Engineer: The target is a PhoU domain-containing protein from Staphylococcus aureus, possibly just one domain of it, and the design is an 89-residue minibinder.

Target sequence: TRLKTMGKLAMLMLKDLDQAFKKKDTVLIRELIERDEDIDDLYSHIINATYLIDNDPFVAAQAHLAARHLERIGDHNINIAESVYFYLTGTHYEQ

Starting binder: MPFSIADLIESAKELAIDFYDLFSNGYWPDKGSPDAAEAVAEFVEQLLDIVDDDDDDDDDDDDDDKIDKVLSALSGLLEYFLDLIDEDD

Predicted starting complex, target first:
């Protein structure tokens, strides 16, 4: 489902960040941050799509809450990646 | 503003809470909710150990080591939650 895809993307970003830090690869960390920012529209689309579940309003509400938690996970992923980038470079990542 | 390991740890703790809330909100009602709470508790204990390690080390590569420990602990927690998502197949 789209919620599984959203969750997998968030989790894989952190795994990639761990590997990038082990290699001290600041270029990769910057690319991870930029990739996630490009996906922010996808998060908004998935969240809005949960309102279109017409089988059961209770299920739709729960799917919407799950999507909101995943969005916050993505936001924290970016915060962590930016903190690691600052540690390695001495400069804050700015878009 | 200088780098703060405490800020990184706070962000990681908030991330773990969001993962716990994800699986506790009822969309996955029976998928490892008690085990998810244990996984988050163990993760928080690892974070607390990282903070308490300030007494053991010199100041050379301590932040490097702490960041690595935080990211490694976070990766382990995330693999647990990823397995939960895959079980819904």
């Amino acid at each position: 489902t789209r919620l599984k895809t959203m969750g997998k993307l968030a989790m894989l970003m952190l795994k990639d960040l761990d590997q990038a830090f082990k290699k001290k690869d600041t270029v990769l960390i910057r690319e991870l941050i930029e990739r996630d920012e490009d996906i922010d529209d996808l998060y908004s689309h998935i969240i809005n799509a949960t309102y279109l579940i017409d089988n059961d309003p209770f299920v739709a509400a729960q799917a919407h809450l799950a999507a909101r938690h995943l969005e916050r996970i993505g936001d924290h992923n970016i915060n962590i990646a930016e903190s690691v980038y600052f540690y390695l470079t001495g400069t804050h990542y700015e878009q | 503003m200088p780098f703060s390991i405490a800020d990184l740890i706070e962000s990681a703790k908030e991330l773990a809470i969001d993962f716990y809330d994800l699986f506790s909100n009822g969309y996955w009602p029976d998928k490892g909710s008690p085990d998810a709470a244990e996984a988050v508790a163990e993760f928080v204990e690892q974070l607390l150990d990282i903070v308490d390690d300030d007494d053991d080390d010199d100041d050379d590569d301590d932040d490097d080591d702490k960041i690595d420990k935080v990211l490694s602990a976070l990766s382990g927690l995330l693999e647990y939650f990823l397995d939960l998502i895959d079980e819904d197949d």

Where do they meet?

Analyst: On a largely helical surface of the target, where M11, L14, F21, I73, I80 and Y87 lie among polar residues such as D18, H69 and H76. The binder uses its first and third helices and nearby loops. All structures and outcomes here are computed by structure prediction, not measured in an assay.

Engineer: Each mutant builds on the current lead, initially the starting binder. Would you expect Y27H/L71Q to help it engage the target?

Analyst: No, predicted engagement is about the same. Loop residue 27 trades target L3 and A63 for L65, H69 and a hydrogen bond to Q62. In helix 3, Q71 loses target L17 and D18 but keeps F21. The lead stays.

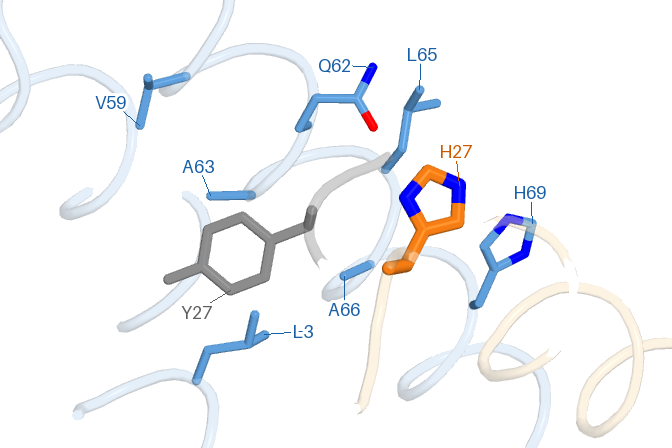
Y27H near target L3, Q62 and H69, with the old side chain gray, the new one orange and target residues blue. In every panel, a dashed line is a polar contact in that particular model; some don't hold up in repeat predictions, and the text doesn't count them.

Engineer: Does L15T/F19W/S72D leave the target bound more firmly?

Analyst: No, about as firmly in the prediction. In helix 1, T15 only grazes the target, while W19 exchanges target M11 for G7 and A10. D72 forms a salt bridge with target K22 but approaches the like-charged D18. Gains and losses may cancel.

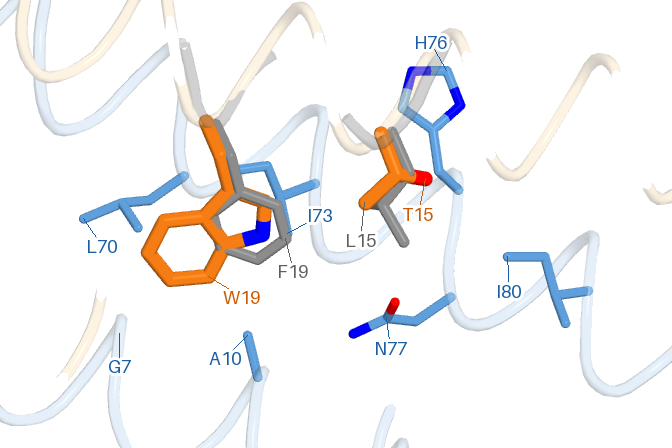
F19W and L15T beside target G7, A10, I73 and H76.

Engineer: Should I prioritize S11D/F19Y/I67A?

Analyst: No, predicted binding falls sharply. Originally S11 touches target I80, F19 meets M11 and I73, and I67 rests on F21 and Y87. Adding polarity and shortening a hydrophobic side chain could weaken these contacts, but no reliable pose emerges to show it.

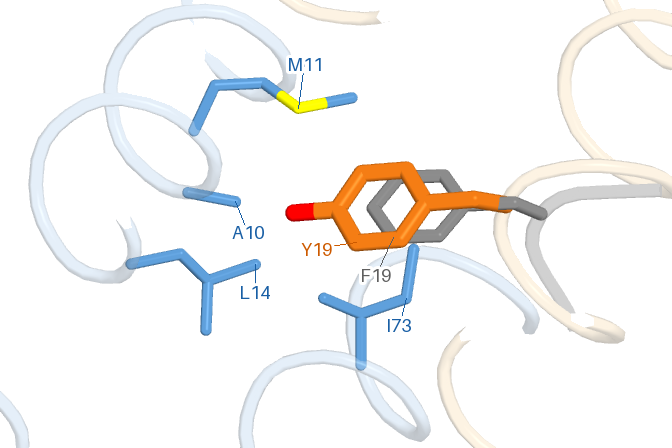
F19Y with target M11, L14 and I73.

Engineer: Evaluate L15N/D68Y/L74W: better, worse or equivalent?

Analyst: A worse binder, as modelled. N15 hydrogen-bonds to target N77 but gives up L14 and I73. Y68 loses the salt bridge to target K22, and W74 leans on L14. Lost hydrophobic packing may matter, though the T15 mutant tolerates a similar loss.

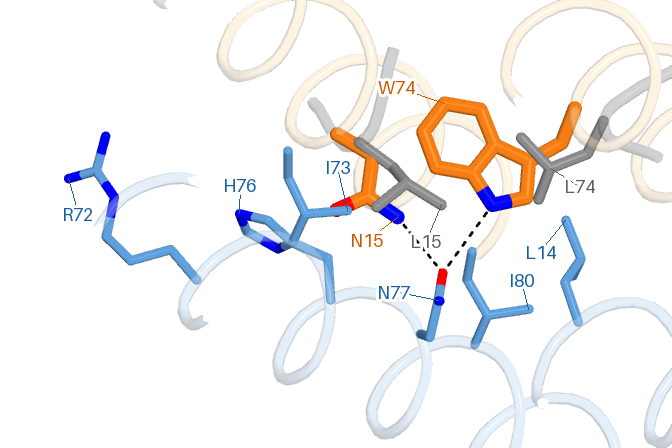
L15N and L74W near target L14, I73, H76 and N77.

Engineer: Would L8K/L22M/Y27F help engagement?

Analyst: No, it should hinder it severely, and the complex cannot be placed with confidence. In the lead, L8 covers target I80, L22 fits against A66, H69 and L70, and Y27 lies near Q62. Lysine beside a hydrophobic residue is one suspect, but nothing isolates it.

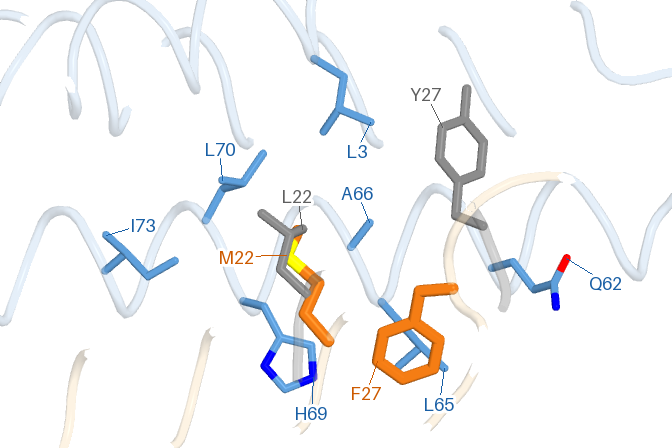
Y27F and L22M near target Q62, A66, H69 and L70.

Engineer: I'm curious whether L71D/S75A gives a firmer hold.

Analyst: The predicted hold is weaker. D71 loses target L17 and puts a negative charge beside target D18, while A75 cannot make serine's hydrogen bond to that same aspartate. Repulsion there is a plausible cost.

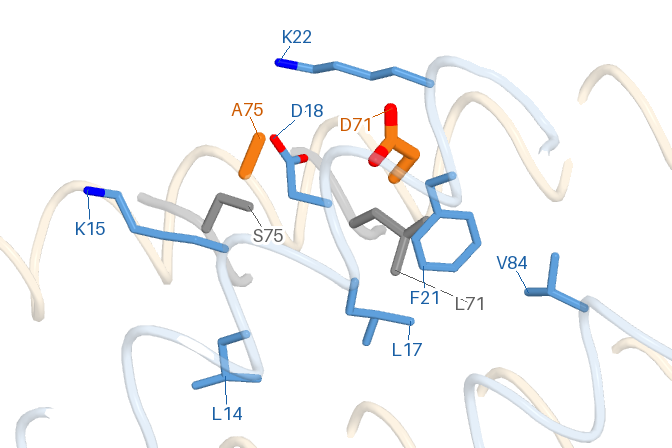
L71D and S75A with target L17, D18 and F21.

Engineer: Is L15Y/G26Q/L74N worth prioritizing?

Analyst: No, expected binding drops steeply, with no trustworthy pose. L15 normally nestles among target L14, I73 and H76, where tyrosine may fit poorly. G26 and L74 hardly reach the target, so their replacements might instead disturb the binder's own fold.

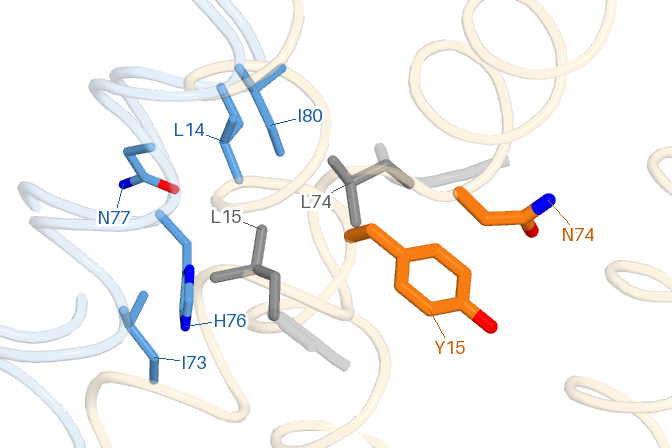
L15Y and L74N, laid onto the earlier design's pose, near target L14, I73 and I80.

Engineer: How would you rate D18L/D64E?

Analyst: Equivalent, by prediction. Binder L18 loses the hydrogen bond to target H76 but lies along R72 and I73. E64, in helix 3, keeps the salt bridge to target K24 and the backbone hydrogen bond to Y87, so the longer acid seems to do much the same job.

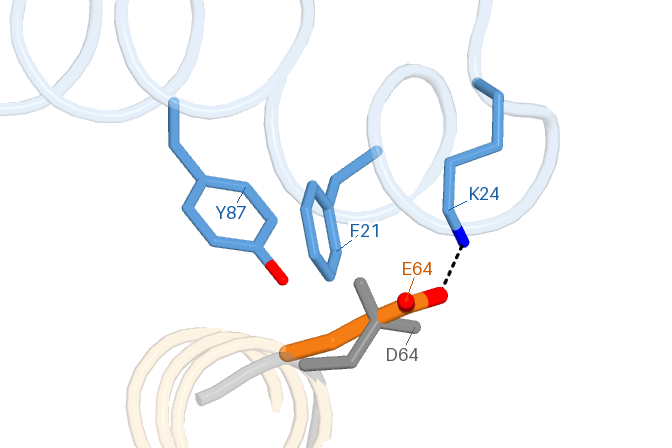
D64E with target F21, K24 and Y87.

Engineer: Do you expect D21E/L74F/F81I to help?

Analyst: No, modelled engagement seems unaffected. E21 still touches target H69, F74 remains peripheral, and I81 meets target M11 as the phenylalanine does. Each replacement keeps the broad chemical character of its position.

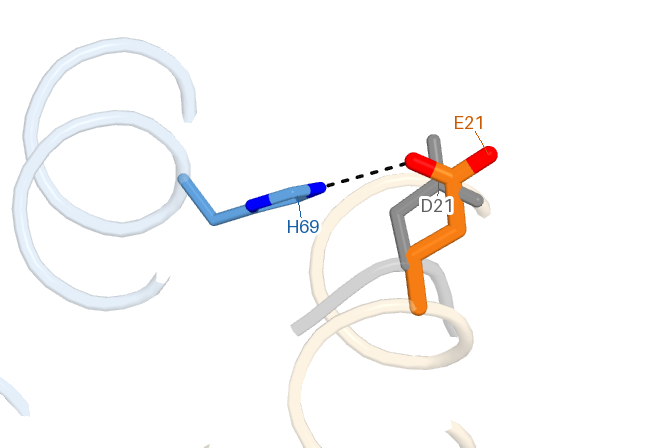
D21E beside target H69.

Engineer: Would L8Y/D63E/L71I bind more firmly?

Analyst: Less firmly, the prediction says. Y8 still meets target I80 and E63 still meets Y87, but I71 loses L17. Elsewhere, binder L15 and F19 slip off target L14 and M11. The changed shapes may shift how the helices sit.

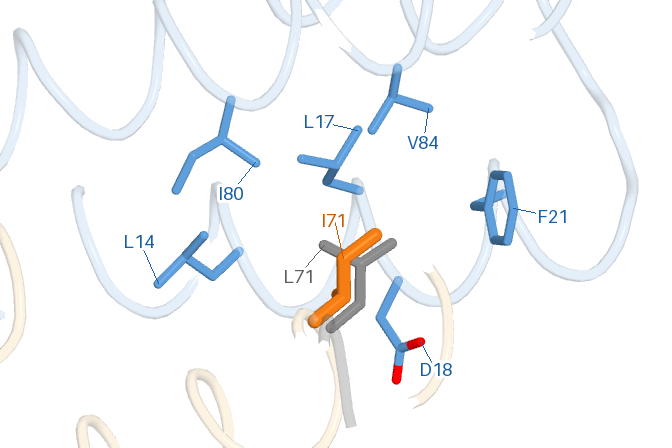
L71I among target L17, D18 and F21.

Engineer: Should D21R/L78A be a priority?

Analyst: Yes, predicted binding rises, and this becomes the current lead. R21 touches target H69 as the aspartate does, and A78, in helix 3, retains M11 and L14. Binder S72 takes over from S75 in hydrogen-bonding to target D18. A smaller residue 78 may let the helix settle differently, but the contacts don't separate the two replacements.

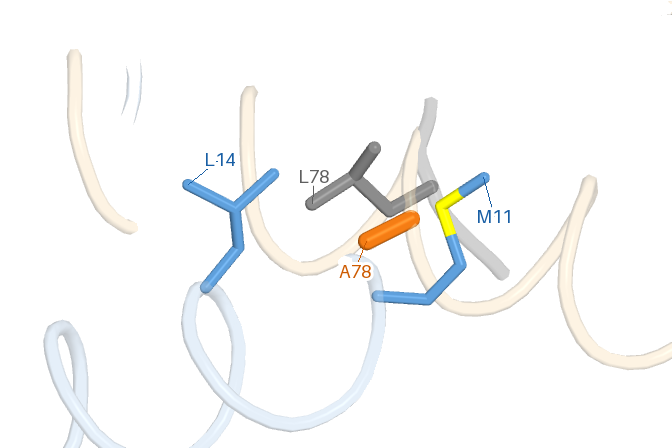
L78A facing target M11 and L14.

Engineer: Evaluate G26D/I67D against that lead.

Analyst: It is predicted to be worse. Loop residue D26 gains contact with target F58 and Q62, but D67 loses Y87, and binder D64 loses its salt bridge to K24. An acid probably suits the aromatic F21 and Y87 patch less than isoleucine does.

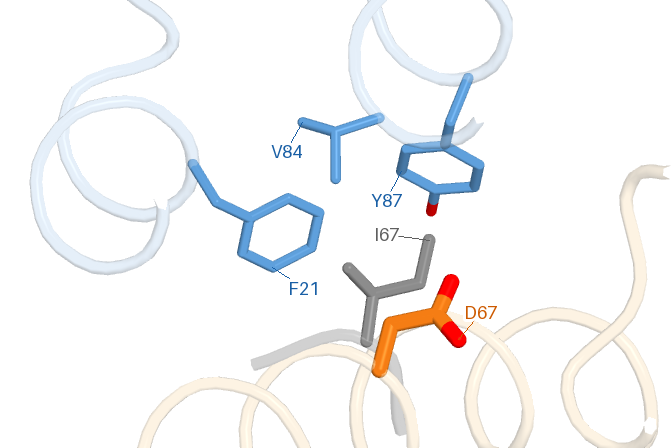
I67D near target F21, V84 and Y87.

Engineer: Would D18Q/Y27F/A78L aid engagement?

Analyst: No, it should hinder it. Q18 gains a hydrogen bond to target H69, but F27 lacks the hydroxyl that bonds to Y51 in this lead, and the restored L78 misses M11. Binder N25 also loses its hydrogen bonds to target Q62. The cost cannot be assigned to one replacement.

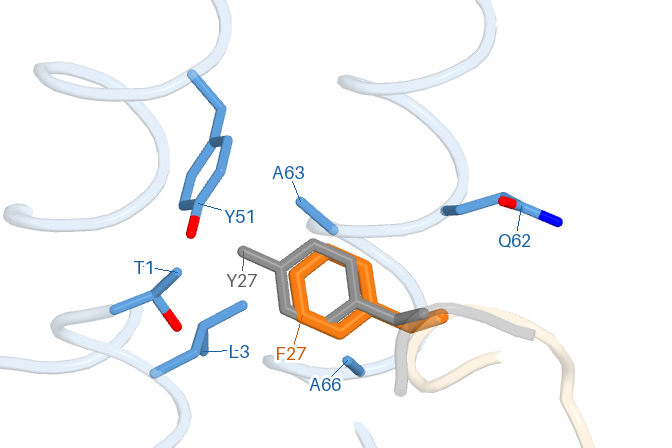
Y27F with target L3, Y51, Q62 and A66.

Engineer: Does S11E/F19M/D68A tighten the hold?

Analyst: Yes, the modelled hold is firmer, making this the current lead. Where serine only touches target I80, E11 also reaches H76 and N79 and hydrogen-bonds to both. M19 keeps target M11 while releasing L14 and I73. A68 gives up a salt bridge to target K22 but removes a negative charge near D18. The new bonds and reduced repulsion may both contribute.

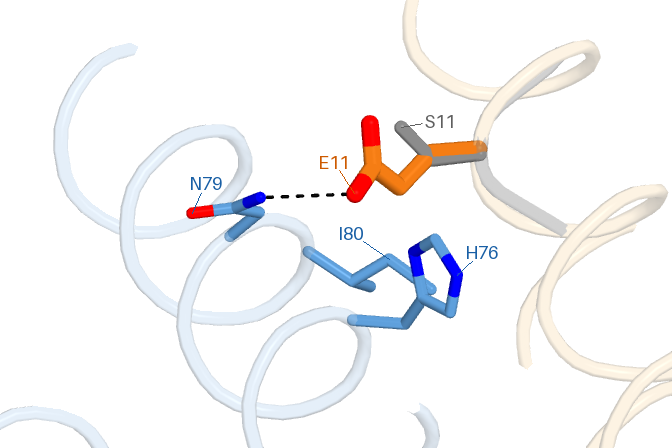
S11E with target H76, N79 and I80.

Engineer: Should I put E11Q/L74N high on my list?

Analyst: No, predicted binding falls. Q11 keeps both hydrogen bonds but packs less against target H76, and N74, like the leucine, scarcely meets the target. The contacts explain little. The lost charge or a more polar helix 3 could be responsible.

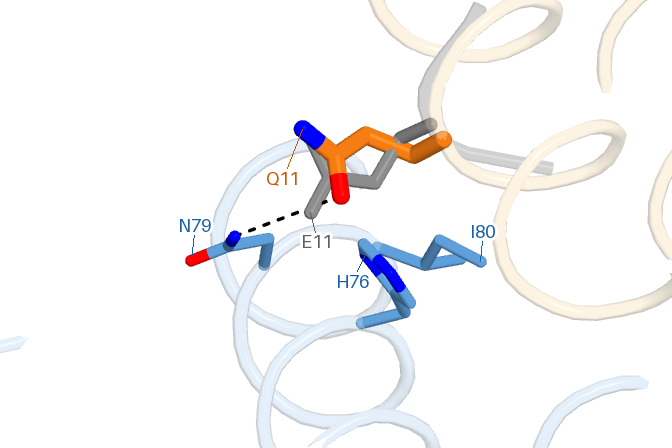
E11Q beside target H76, N79 and I80.

Engineer: Is L8K/L71V better, worse or equivalent?

Analyst: Worse, as computed. K8 leaves target I80 to hydrogen-bond with S83, and the shorter V71 loses target F21 and V84. Both surrender hydrophobic contact, which one polar bond apparently doesn't repay.

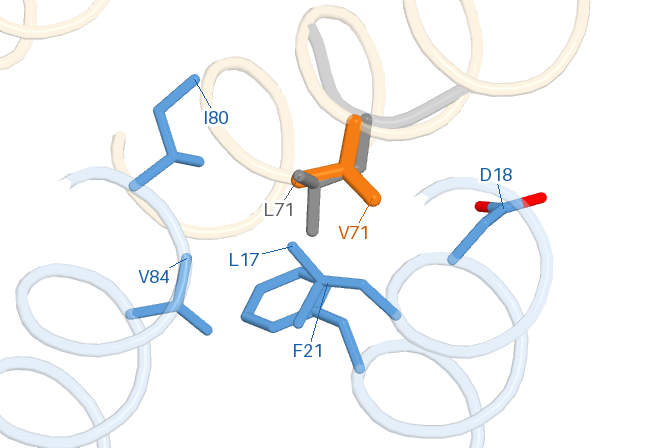
L71V among target L17, D18, F21 and V84.

Engineer: Would you expect N25T/Y27E/W28M to help?

Analyst: No, predicted engagement barely changes. T25 trades hydrogen bonds to target Q62 for contact with L65, E27 still lies against L3, Q62 and A63, and M28 keeps K4 but loses L3. This loop seems able to manage without its aromatic rings.

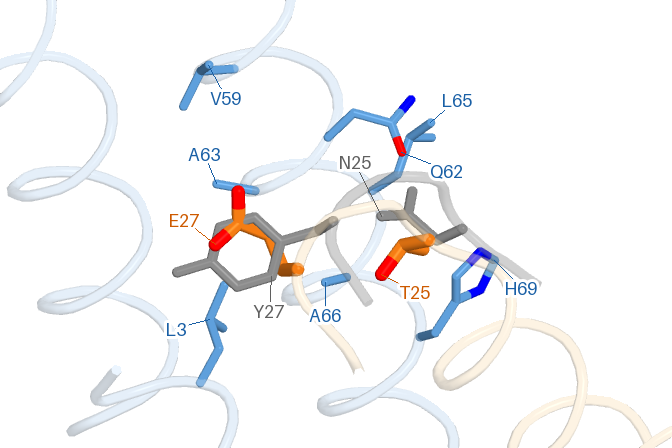
Y27E and N25T near target L3, Q62, L65 and A66.

Engineer: I wonder whether M1S/D18Q/E42D holds the target more firmly.

Analyst: Yes, more firmly in the prediction, so it becomes the current lead. Q18 switches its hydrogen bond from target H76 to H69 while keeping R72 and I73. S1 only brushes the target, and D42, in helix 2, has no lasting contact. That points toward Q18, although it also appears in an earlier, worse mutant, so context may matter.

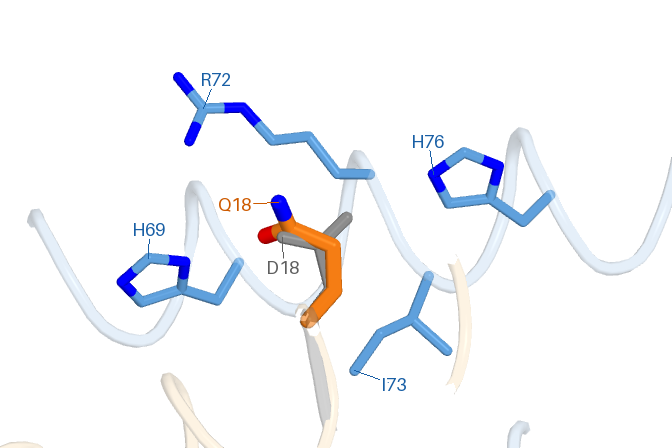
D18Q with target H69, R72, I73 and H76.

Engineer: Should I prioritize F3W/L22D/L82V?

Analyst: No, predicted binding falls a long way. D22 hydrogen-bonds to target H69 but abandons A66, L70 and I73. V82 loses target L12, while W3 keeps its neighbours and adds a bond to the backbone of S83. A charge in leucine's hydrophobic niche is the likeliest cause, though it isn't isolated.

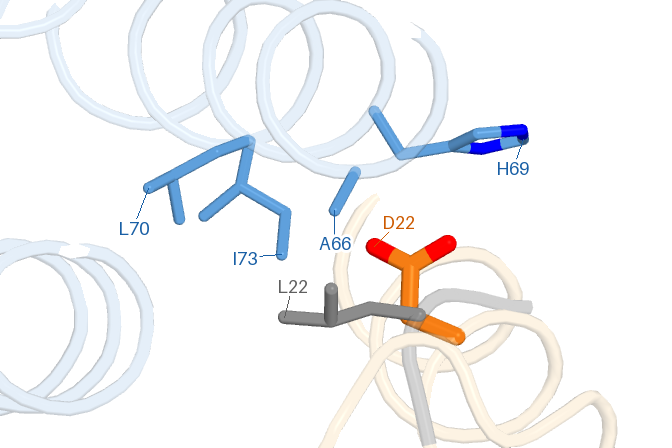
L22D near target A66, H69, L70 and I73.

Engineer: Which design is best overall?

Analyst: The one carrying M1S/S11E/D18Q/F19M/D21R/E42D/D68A/L78A. It is predicted to bind far better than the start, with a confidently modelled interface.

Final binder: SPFSIADLIEEAKELAIQMYRLFSNGYWPDKGSPDAAEAVADFVEQLLDIVDDDDDDDDDDDDDDKIAKVLSALSGLAEYFLDLIDEDD

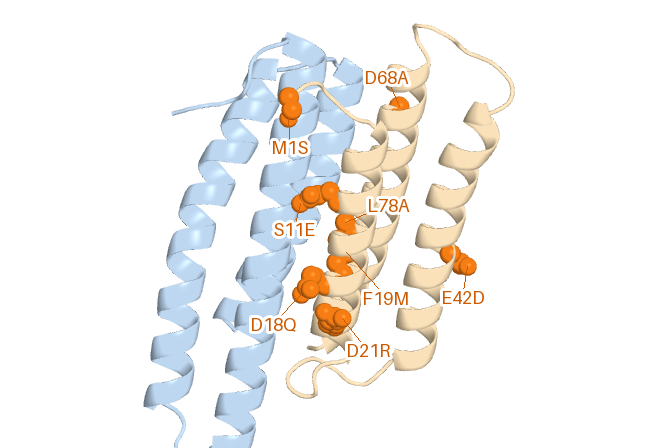
The final complex, with the target pale blue, the binder pale orange and side chains that differ from the start as orange spheres.

Engineer: So what does this target want from a binder?

Analyst: The predictions favor hydrophobic coverage by two helices. In helix 1, binder L8 covers target I80, L15 meets L14 and I73, and L22 sits against A66, L70 and I73. In helix 3, I67 and L71 surround target F21, while A78, F81 and L82 meet M11, with alanine sufficient at 78.

Around that core, they favor polar side chains long enough to reach partners: binder E11 to target H76 and N79, and Q18 to H69. An acid at binder 64 pairs with target K24. Positions 19 and 21 and the loop around 27 accept some variety.

They disfavor mutants with acids at binder 22, 67 or 71, lysine at 8 or asparagine at 74, and those that trade L71 for valine or isoleucine. Since the replacements come in groups, these preferences are inferences about individual positions.